# A helical minibinder against a bacterial hydrogenase maturation protease

The starting design is an 83-residue minibinder that rests two helices on its target, a bacterial hydrogenase maturation protease.

Target sequence: MGARVIGIGNPLRGDDGVGPAVVEALKRRGLPEGVEAVDGGQAGLGLVGLMEGADRVVLVDAAEMGAEPGAFRAFGPEEALMAGEALGCGVHGARVGVALRMAEALGCLPPDVKVVGVQPRQMGWGVGLSREVSQALPRVVRAVLEVLGSSCGSCIREE

Starting binder: QTIMEKAMELVDELRKMVKGNKDLEKLLKELEKLLEKLDELAKIEGGEEEYEKVKREAYKVMARFDEKGDRIEMKKELEKLNN

Predicted starting complex, target first:
């Protein structure tokens, strides 16, 4: 089973760095067996290549969801495609949606794709996450691991 | 076949979004040619190896499209801050 976490965003633009921050936190925590974490940079269509070959992909991105800064939500495969279409004018929602549509059109979309979107406070130029997004980061990391099922796989109890 | 038609429709949508940006339009033309080649190779018995090579070329063009688009968007945001 090959699972891939892809963090998307620009760490030089405030909360747009949340995806890369999650990837770094996962690497520091230690990845479950069969899981890799990849810094996807500002990939849009390039996500097609970054997703190829994985059985499960979790994309982590800042997303404008009309929620409080630091709120986060996991989108299923159907919601992820619809979110890309519905949020077509968003900063990163449009790029993720375009990539998912292209991967689907080419027949290379992984069978299990989830998007974890984190509500930004601000994405202006500047290094560092806002307090709200930074405080949410541990919970976002745990949500990513729960989506992967890796906490269950790595914590299977001996019976 | 229907799969490639969907990919071409998406390229057409992207072309409308980047109208007036010559560099991005050029990259979409390159992508379109590679997608057409993939469609042709998918119909040929024994074309799997070349299909994979062309697919990887398409991935590279997609990445270049992202990089060029990011530079253009950054320029627009910097101009807004100066206003």
């Amino acid at each position: 089973m090959g699972a891939r976490v892809i963090g998307i965003g620009n760490p030089l633009r405030g909360d747009d760095g949340v995806g890369p921050a999650v990837v770094e936190a996962l690497k520091r925590r230690g990845l479950p067996e069969g899981v890799e974490a990849v810094d996807g940079g500002q990939a849009g269509l390039g996500l097609v290549g970054l997703m190829e070959g994985a059985d499960r992909v979790v994309l982590v991105d800042a997303a404008e969801m009309g929620a409080e800064p630091g709120a986060f939500r996991a989108f299923g495969p159907e919601e992820a495609l619809m979110a890309g279409e519905a949020l077509g004018c968003g900063v990163h929602g449009a790029r993720v949606g375009v990539a998912l549509r292209m991967a689907e059109a080419l027949g290379c979309l992984p069978p299990d794709v989830k998007v974890v979107g984190v509500q930004p406070r601000q994405m202006g130029w500047g290094v560092g996450l806002s307090r709200e997004v930074s405080q949410a980061l541990p919970r976002v990391v745990r949500a990513v691991l729960e989506v992967l099922g890796s906490s269950c796989g790595s914590c299977i109890r001996e019976e | 076949q229907t799969i490639m038609e969907k990919a071409m429709e998406l390229v057409d949508e992207l072309r409308k979004m980047v109208k007036g940006n010559k560099d991005l339009e050029k990259l979409l033309k390159e992508l379109e040619k590679l997608l057409e080649k993939l469609d042709e190779l998918a119909k040929i018995e024994g074309g799997e190896e070349e299909y994979e090579k062309v697919k990887r070329e398409a991935y590279k063009v997609m990445a270049r499209f992202d990089e060029k688009g990011d530079r253009i968007e950054m320029k627009k945001e910097l101009e807004k801050l100066n206003n």

Helix 1 lies against the target's Val98, Arg101, Met102 and Ala105. Helix 3 runs past the target's Glu52, Val48 and Leu45 toward its loop residues Gln42 and Trp125. Every structure and outcome here is a prediction, untested by experiment. Each design makes changes to the current lead, the best binder so far, and is judged against it.

## Along helix 3

Problem: What does Leu78→Asn do in helix 3?

Solution: The predicted effect is neutral. Neither side chain holds a steady contact with the target, which may explain the indifference.

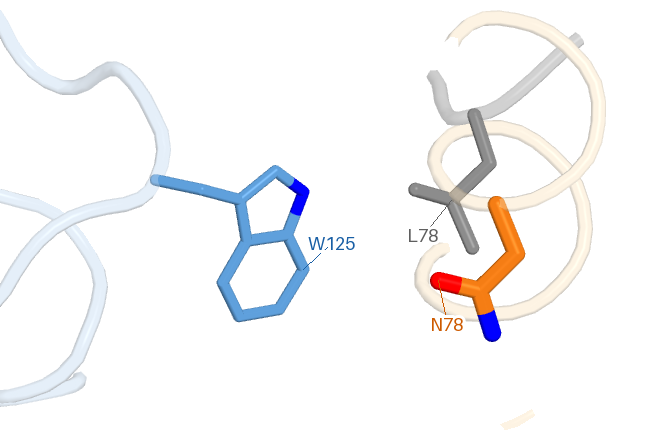
Leu78→Asn near the target's Trp125, with the old side chain gray, the new one orange and target residues blue. Here and below, any dashes link polar atoms that lie close in one sampled model; the text goes by what most predictions agree on, which may be fewer bonds.

Problem: How does Phe65→Asn/Asp70→Ile fare?

Solution: It brings a large predicted loss. Phe65 packs on the target's Leu45, which the smaller, polar Asn hardly reaches. Ile70 still rests on the target's Gln42 but gives up Asp's hydrogen bond to it and the salt bridge to Arg95. Either change could be responsible.

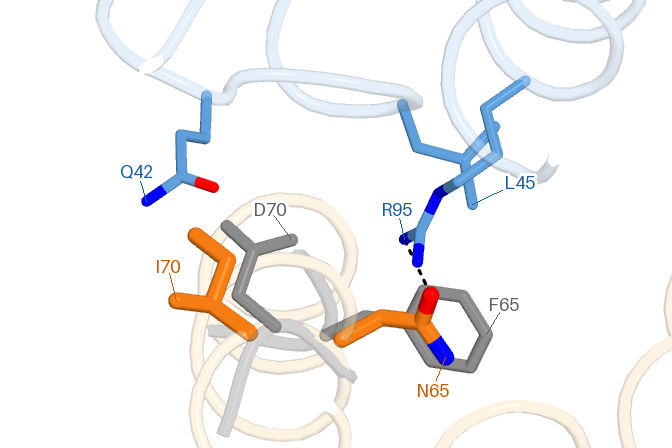
Phe65→Asn/Asp70→Ile with the target's Gln42, Leu45 and Arg95.

Problem: What follows from Ile3→His/Met62→Asp?

Solution: The pair is computed to be strongly unfavorable, and no reliable pose emerges. In the current lead, Ile3 meets the target's Ala105, while Met62 lies against its Leu45, Val48 and Met102. Burying a charge among those nonpolar side chains is probably costly, though His3 may contribute.

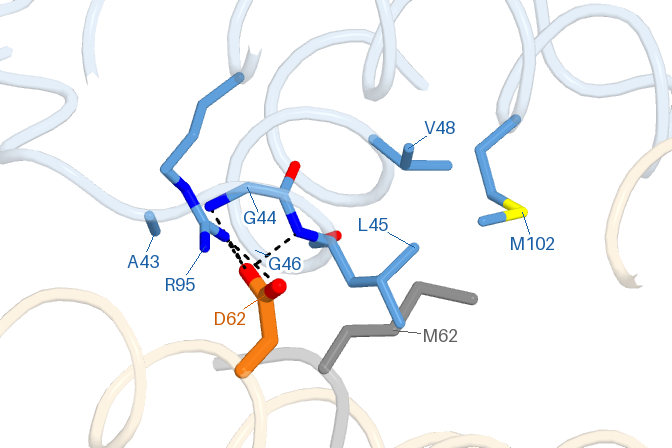
Met62→Asp with target residues including Leu45, Val48 and Met102.

## The surfaces around the target's Arg101 and Glu52

Problem: What does Leu10→Ile do in helix 1?

Solution: It gives a predicted gain and becomes the current lead. Ile keeps Leu's packing on the target's Arg101 and Met102 but leaves Val98, while binder Asp66 picks up a salt bridge to the target's Arg95. Branching nearer the backbone may subtly reseat the helix, but the contacts offer no clear explanation.

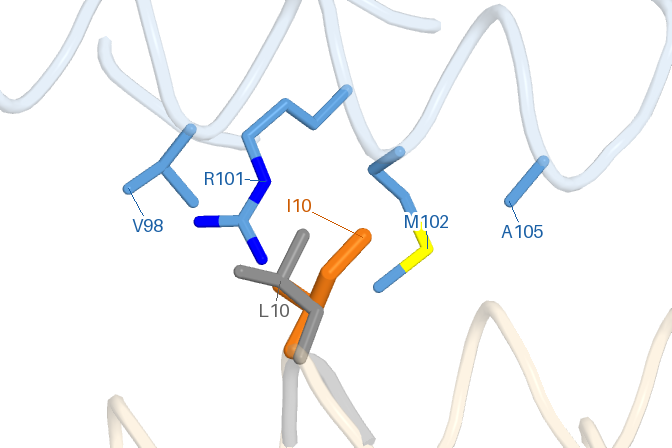
Leu10→Ile with the target's Val98, Arg101, Met102 and Ala105.

Problem: How does Lys55→Arg/Tyr59→Arg compare?

Solution: The result is a predicted loss. Both arginines form salt bridges with the target's Glu52, but position 59 no longer covers the target's Val48 and Gly49, and binder Asp66 loses its salt bridge. Extra charge pairing seems a poor trade for the ring's packing, although neither change is tried alone.

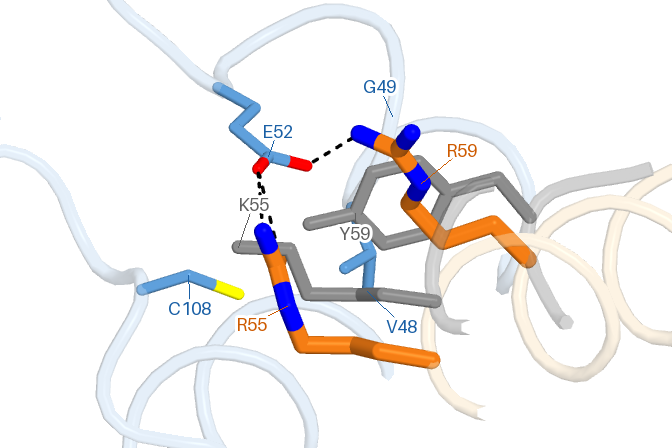
Lys55→Arg/Tyr59→Arg with the target's Val48, Gly49, Glu52 and Cys108.

Problem: What happens with Tyr59→Phe/Asp70→Asn?

Solution: This design is computed to be favorable and becomes the current lead, retaining Ile10. Phe59 gives up the hydroxyl's hydrogen bond to the target's Glu52, keeps the ring's packing and also reaches Cys108. Asn70 hydrogen-bonds to the target's Gln42 backbone and Arg95, while the salt bridges from binder positions 66 and 70 disappear. The credit cannot be divided between the changes.

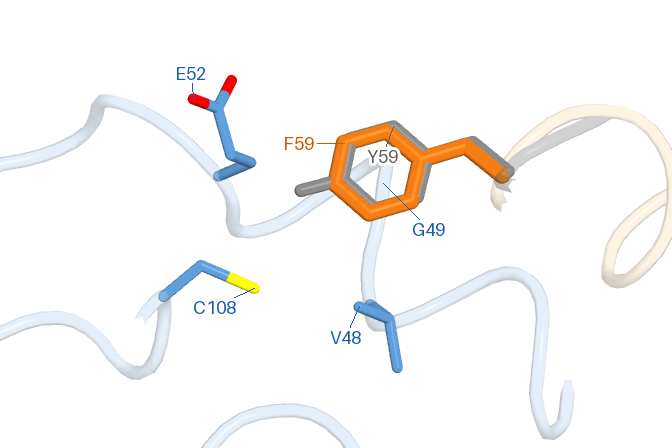
Tyr59→Phe with the target's Val48, Gly49, Glu52 and Cys108.

## The nonpolar patch and its rim

Problem: What comes of Leu35→Phe/Glu77→Gln?

Solution: The prediction is essentially unchanged, so neither change is kept. In helix 2, Leu35 only grazes the target's Leu106, whereas Phe packs on it and Met102. Gln77 stays against the target's Trp125 but moves its hydrogen bond from there to Arg13. More contact need not mean a better design.

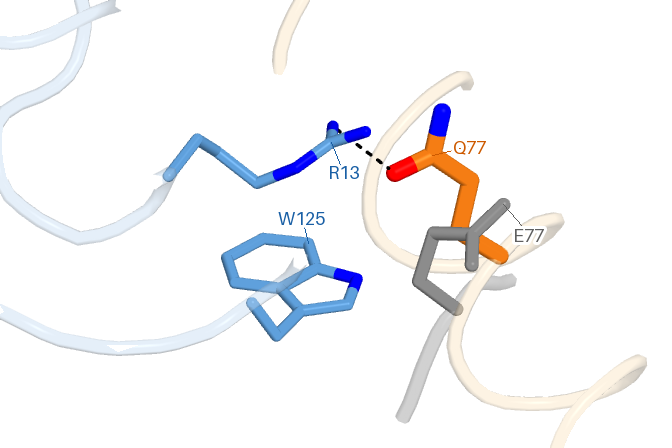
Glu77→Gln with the target's Arg13 and Trp125.

Problem: What is the effect of Lys55→Asn/Met62→Val?

Solution: A large predicted loss follows, and the binder adopts a different pose. Lys55's salt bridge to the target's Glu52 is gone, and Val62 sits on the target's Arg101 and Met102, away from Leu45 and Val48. Short, branched Val may fill Met's place poorly, but Asn55 could share the blame.

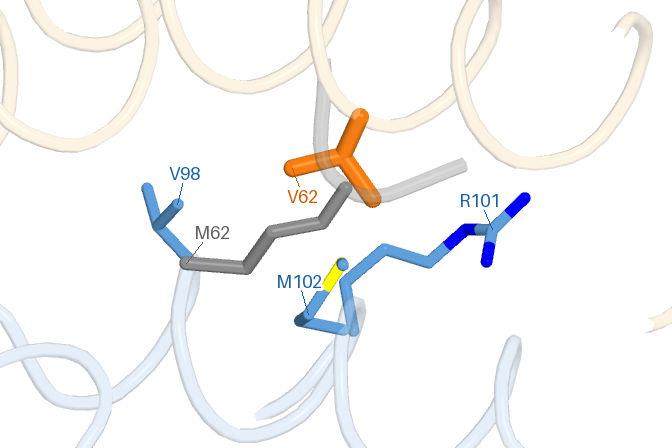
Met62→Val with the target's Val98, Arg101 and Met102, the old binder laid onto the new pose.

Problem: What does Tyr51→Phe do in helix 3?

Solution: It is computed to be about neutral. Tyr merely brushes the target's Leu106 and Phe makes no lasting contact, so the hydroxyl appears dispensable.

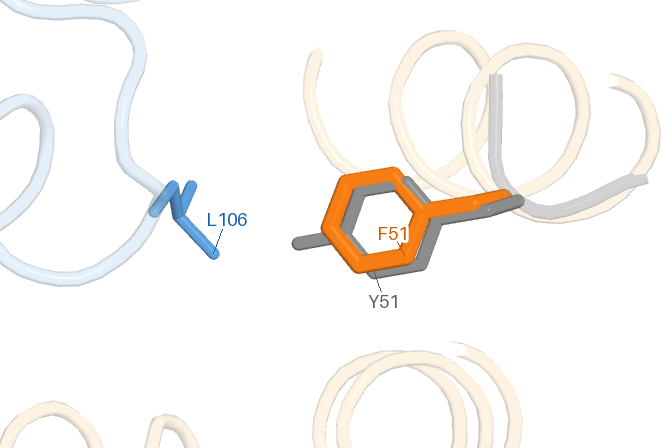
Tyr51→Phe beside the target's Leu106.

Problem: How does Ile10→Pro/Asn70→Tyr turn out?

Solution: There is no clear predicted gain or loss, and the current lead stands. Pro10 still packs on the target's Arg101 and Met102, and binder Ile3 gains contact with the target's Leu106. Tyr70 rests on the target's Gln42 without Asn's hydrogen bonds, suggesting they are not essential. Proline usually strains a helix, and the contacts do not explain its tolerance here.

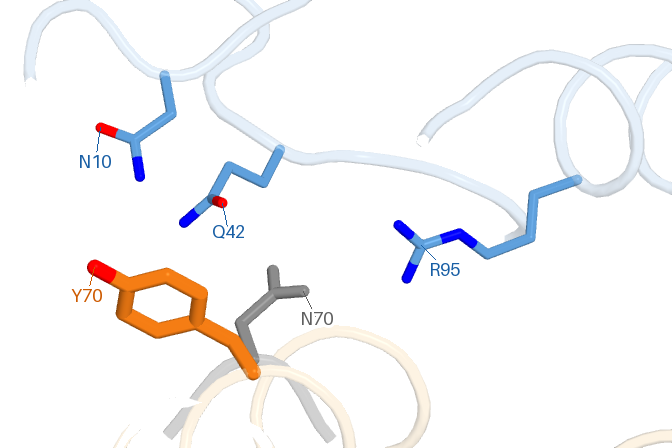
Asn70→Tyr with the target's Asn10, Gln42 and Arg95.

Problem: What does Met62→Asn do by itself?

Solution: It is computed to be unfavorable. Asn keeps the target's Leu45 but loses Val48 and Met102, and new contacts from binder Arg56 and Leu81 do not compensate. This isolated change suggests that the patch needs a long, nonpolar side chain, consistent with the Asp and Val designs.

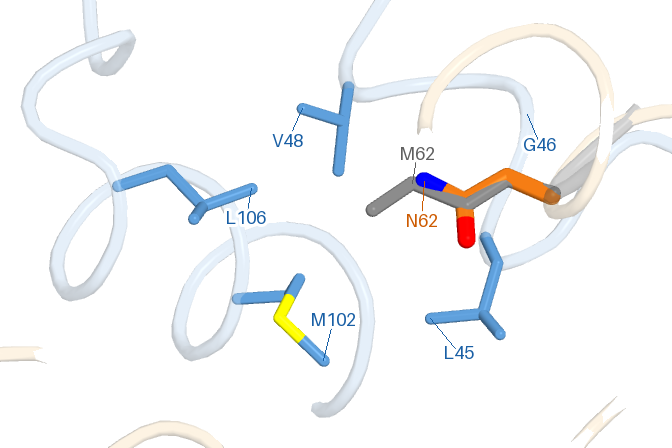
Met62→Asn with target residues including Leu45, Val48 and Met102.

## Where helices 2 and 3 face the target

Problem: What results from Leu35→Ser/Ala63→Pro?

Solution: The predicted loss is large, with no dependable pose. Leu35 and Ala63 only skim the target's Leu106 and Gly46, respectively, so lost contacts explain little. Proline may distort helix 3 beside Met62, or Ser may weaken the binder's own packing.

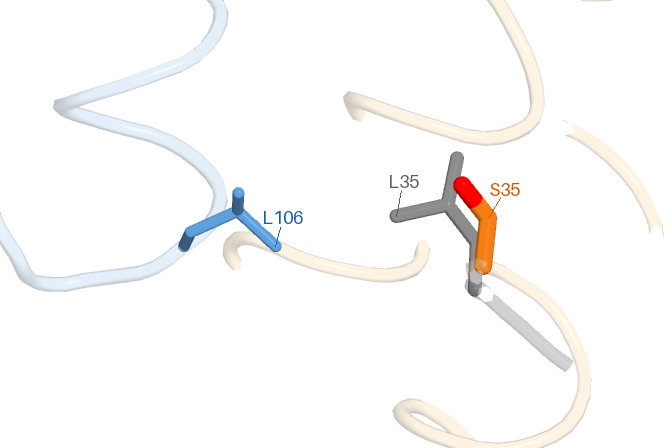
Leu35→Ser near the target's Leu106, the variant laid onto the earlier design's pose.

Problem: Where does Leu35→Gln/Phe59→Leu leave the design?

Solution: It is computed to be strongly unfavorable. Leu59 keeps the target's Val48 and Gly49 but loses Glu52 and Cys108, and binder Asn70 drops its hydrogen bond to the target's Arg95. Gln35 scarcely meets the target's Met102. The missing ring is a plausible cause, as is a polar residue at 35.

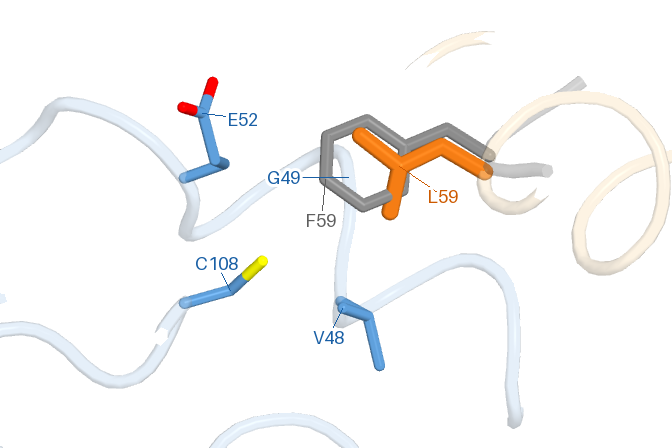
Phe59→Leu with the target's Val48, Gly49, Glu52 and Cys108.

## Helix 3 near the target's loops

Problem: What does Lys76→Arg do?

Solution: The predicted outcome stays level. The positive charge is preserved, and neither side chain steadily engages the target.

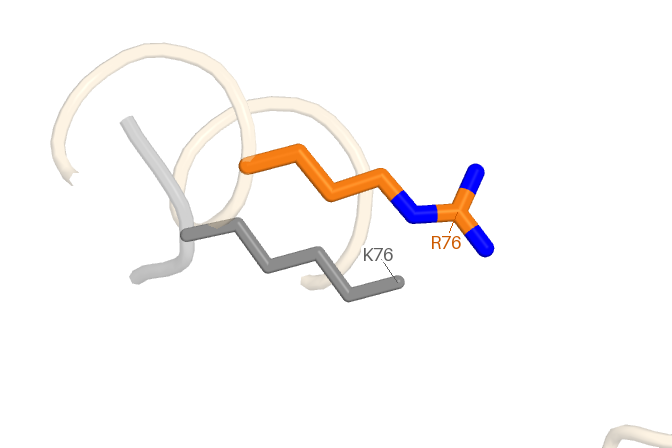
Lys76→Arg, with no target residue close enough to draw.

Problem: How does Glu73→Asn fare?

Solution: It is computed to make little difference. Glu's faint contact with the target's Arg13 disappears, while binder Arg56 gains a salt bridge to the target's Glu52. Position 73 seems peripheral.

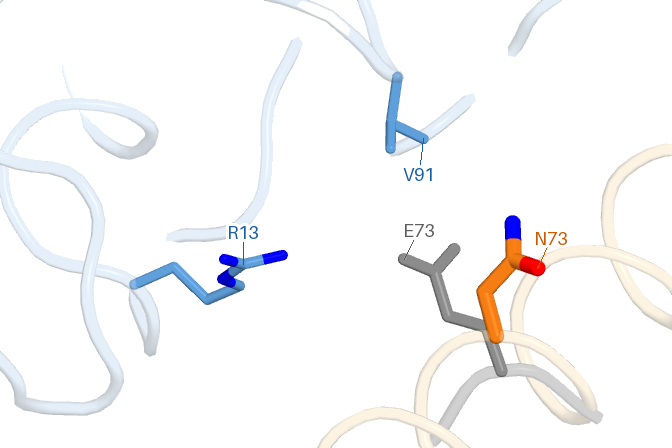
Glu73→Asn with the target's Arg13 and Val91.

Problem: What comes of Met74→Glu?

Solution: The prediction is about even, and the change is not kept. Met has no steady target contact in the current lead, whereas Glu hydrogen-bonds to the target's Gln42 and packs on Trp125, as binder Leu81 now does too. The cost of stripping water from a charged group may offset these additions.

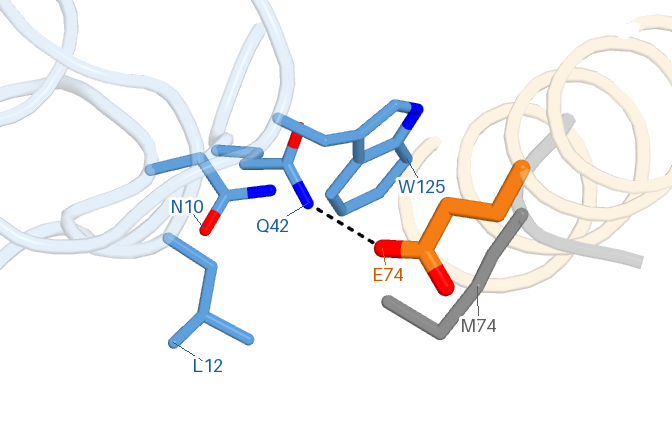
Met74→Glu with the target's Asn10, Leu12, Gln42 and Trp125.

## The whole interface

The best design carries Leu10→Ile/Tyr59→Phe/Asp70→Asn. It shows a large predicted gain over the start and a confidently modelled interface.

Final binder: QTIMEKAMEIVDELRKMVKGNKDLEKLLKELEKLLEKLDELAKIEGGEEEYEKVKREAFKVMARFDEKGNRIEMKKELEKLNN

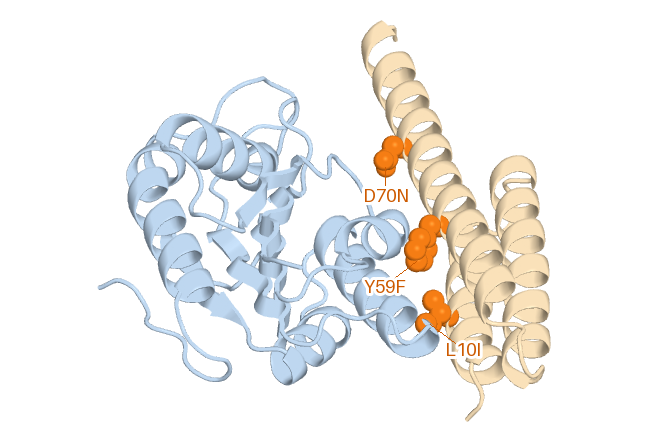
The final complex, with the target pale blue, the binder pale orange and side chains that differ from the start as orange spheres.

The predictions favor nonpolar coverage of the target's Leu45, Val48 and Met102. The clearest case is long, flexible Met at binder position 62. An aromatic ring at 59, over the target's Val48 and Gly49, is also favored, as are Phe65 and a large nonpolar residue at 35, though that evidence comes from paired changes. At 10, Ile does better than Leu against the target's Arg101 and Met102.

Polar contacts surround this patch. Binder Asp66 hydrogen-bonds to the target's backbone from Gly44 to Gly46, and Glu13 pairs with the target's Arg101, but neither is varied. Binder Lys55 pairs with the target's Glu52. Asn suits binder position 70 without appearing essential, and the changes at 51, 73, 74 and 76 to 78 matter little.

The predictions argue against short or polar side chains at binder position 62 and, less directly, against losing the rings at 59 and 65, making 35 polar or placing proline at 63.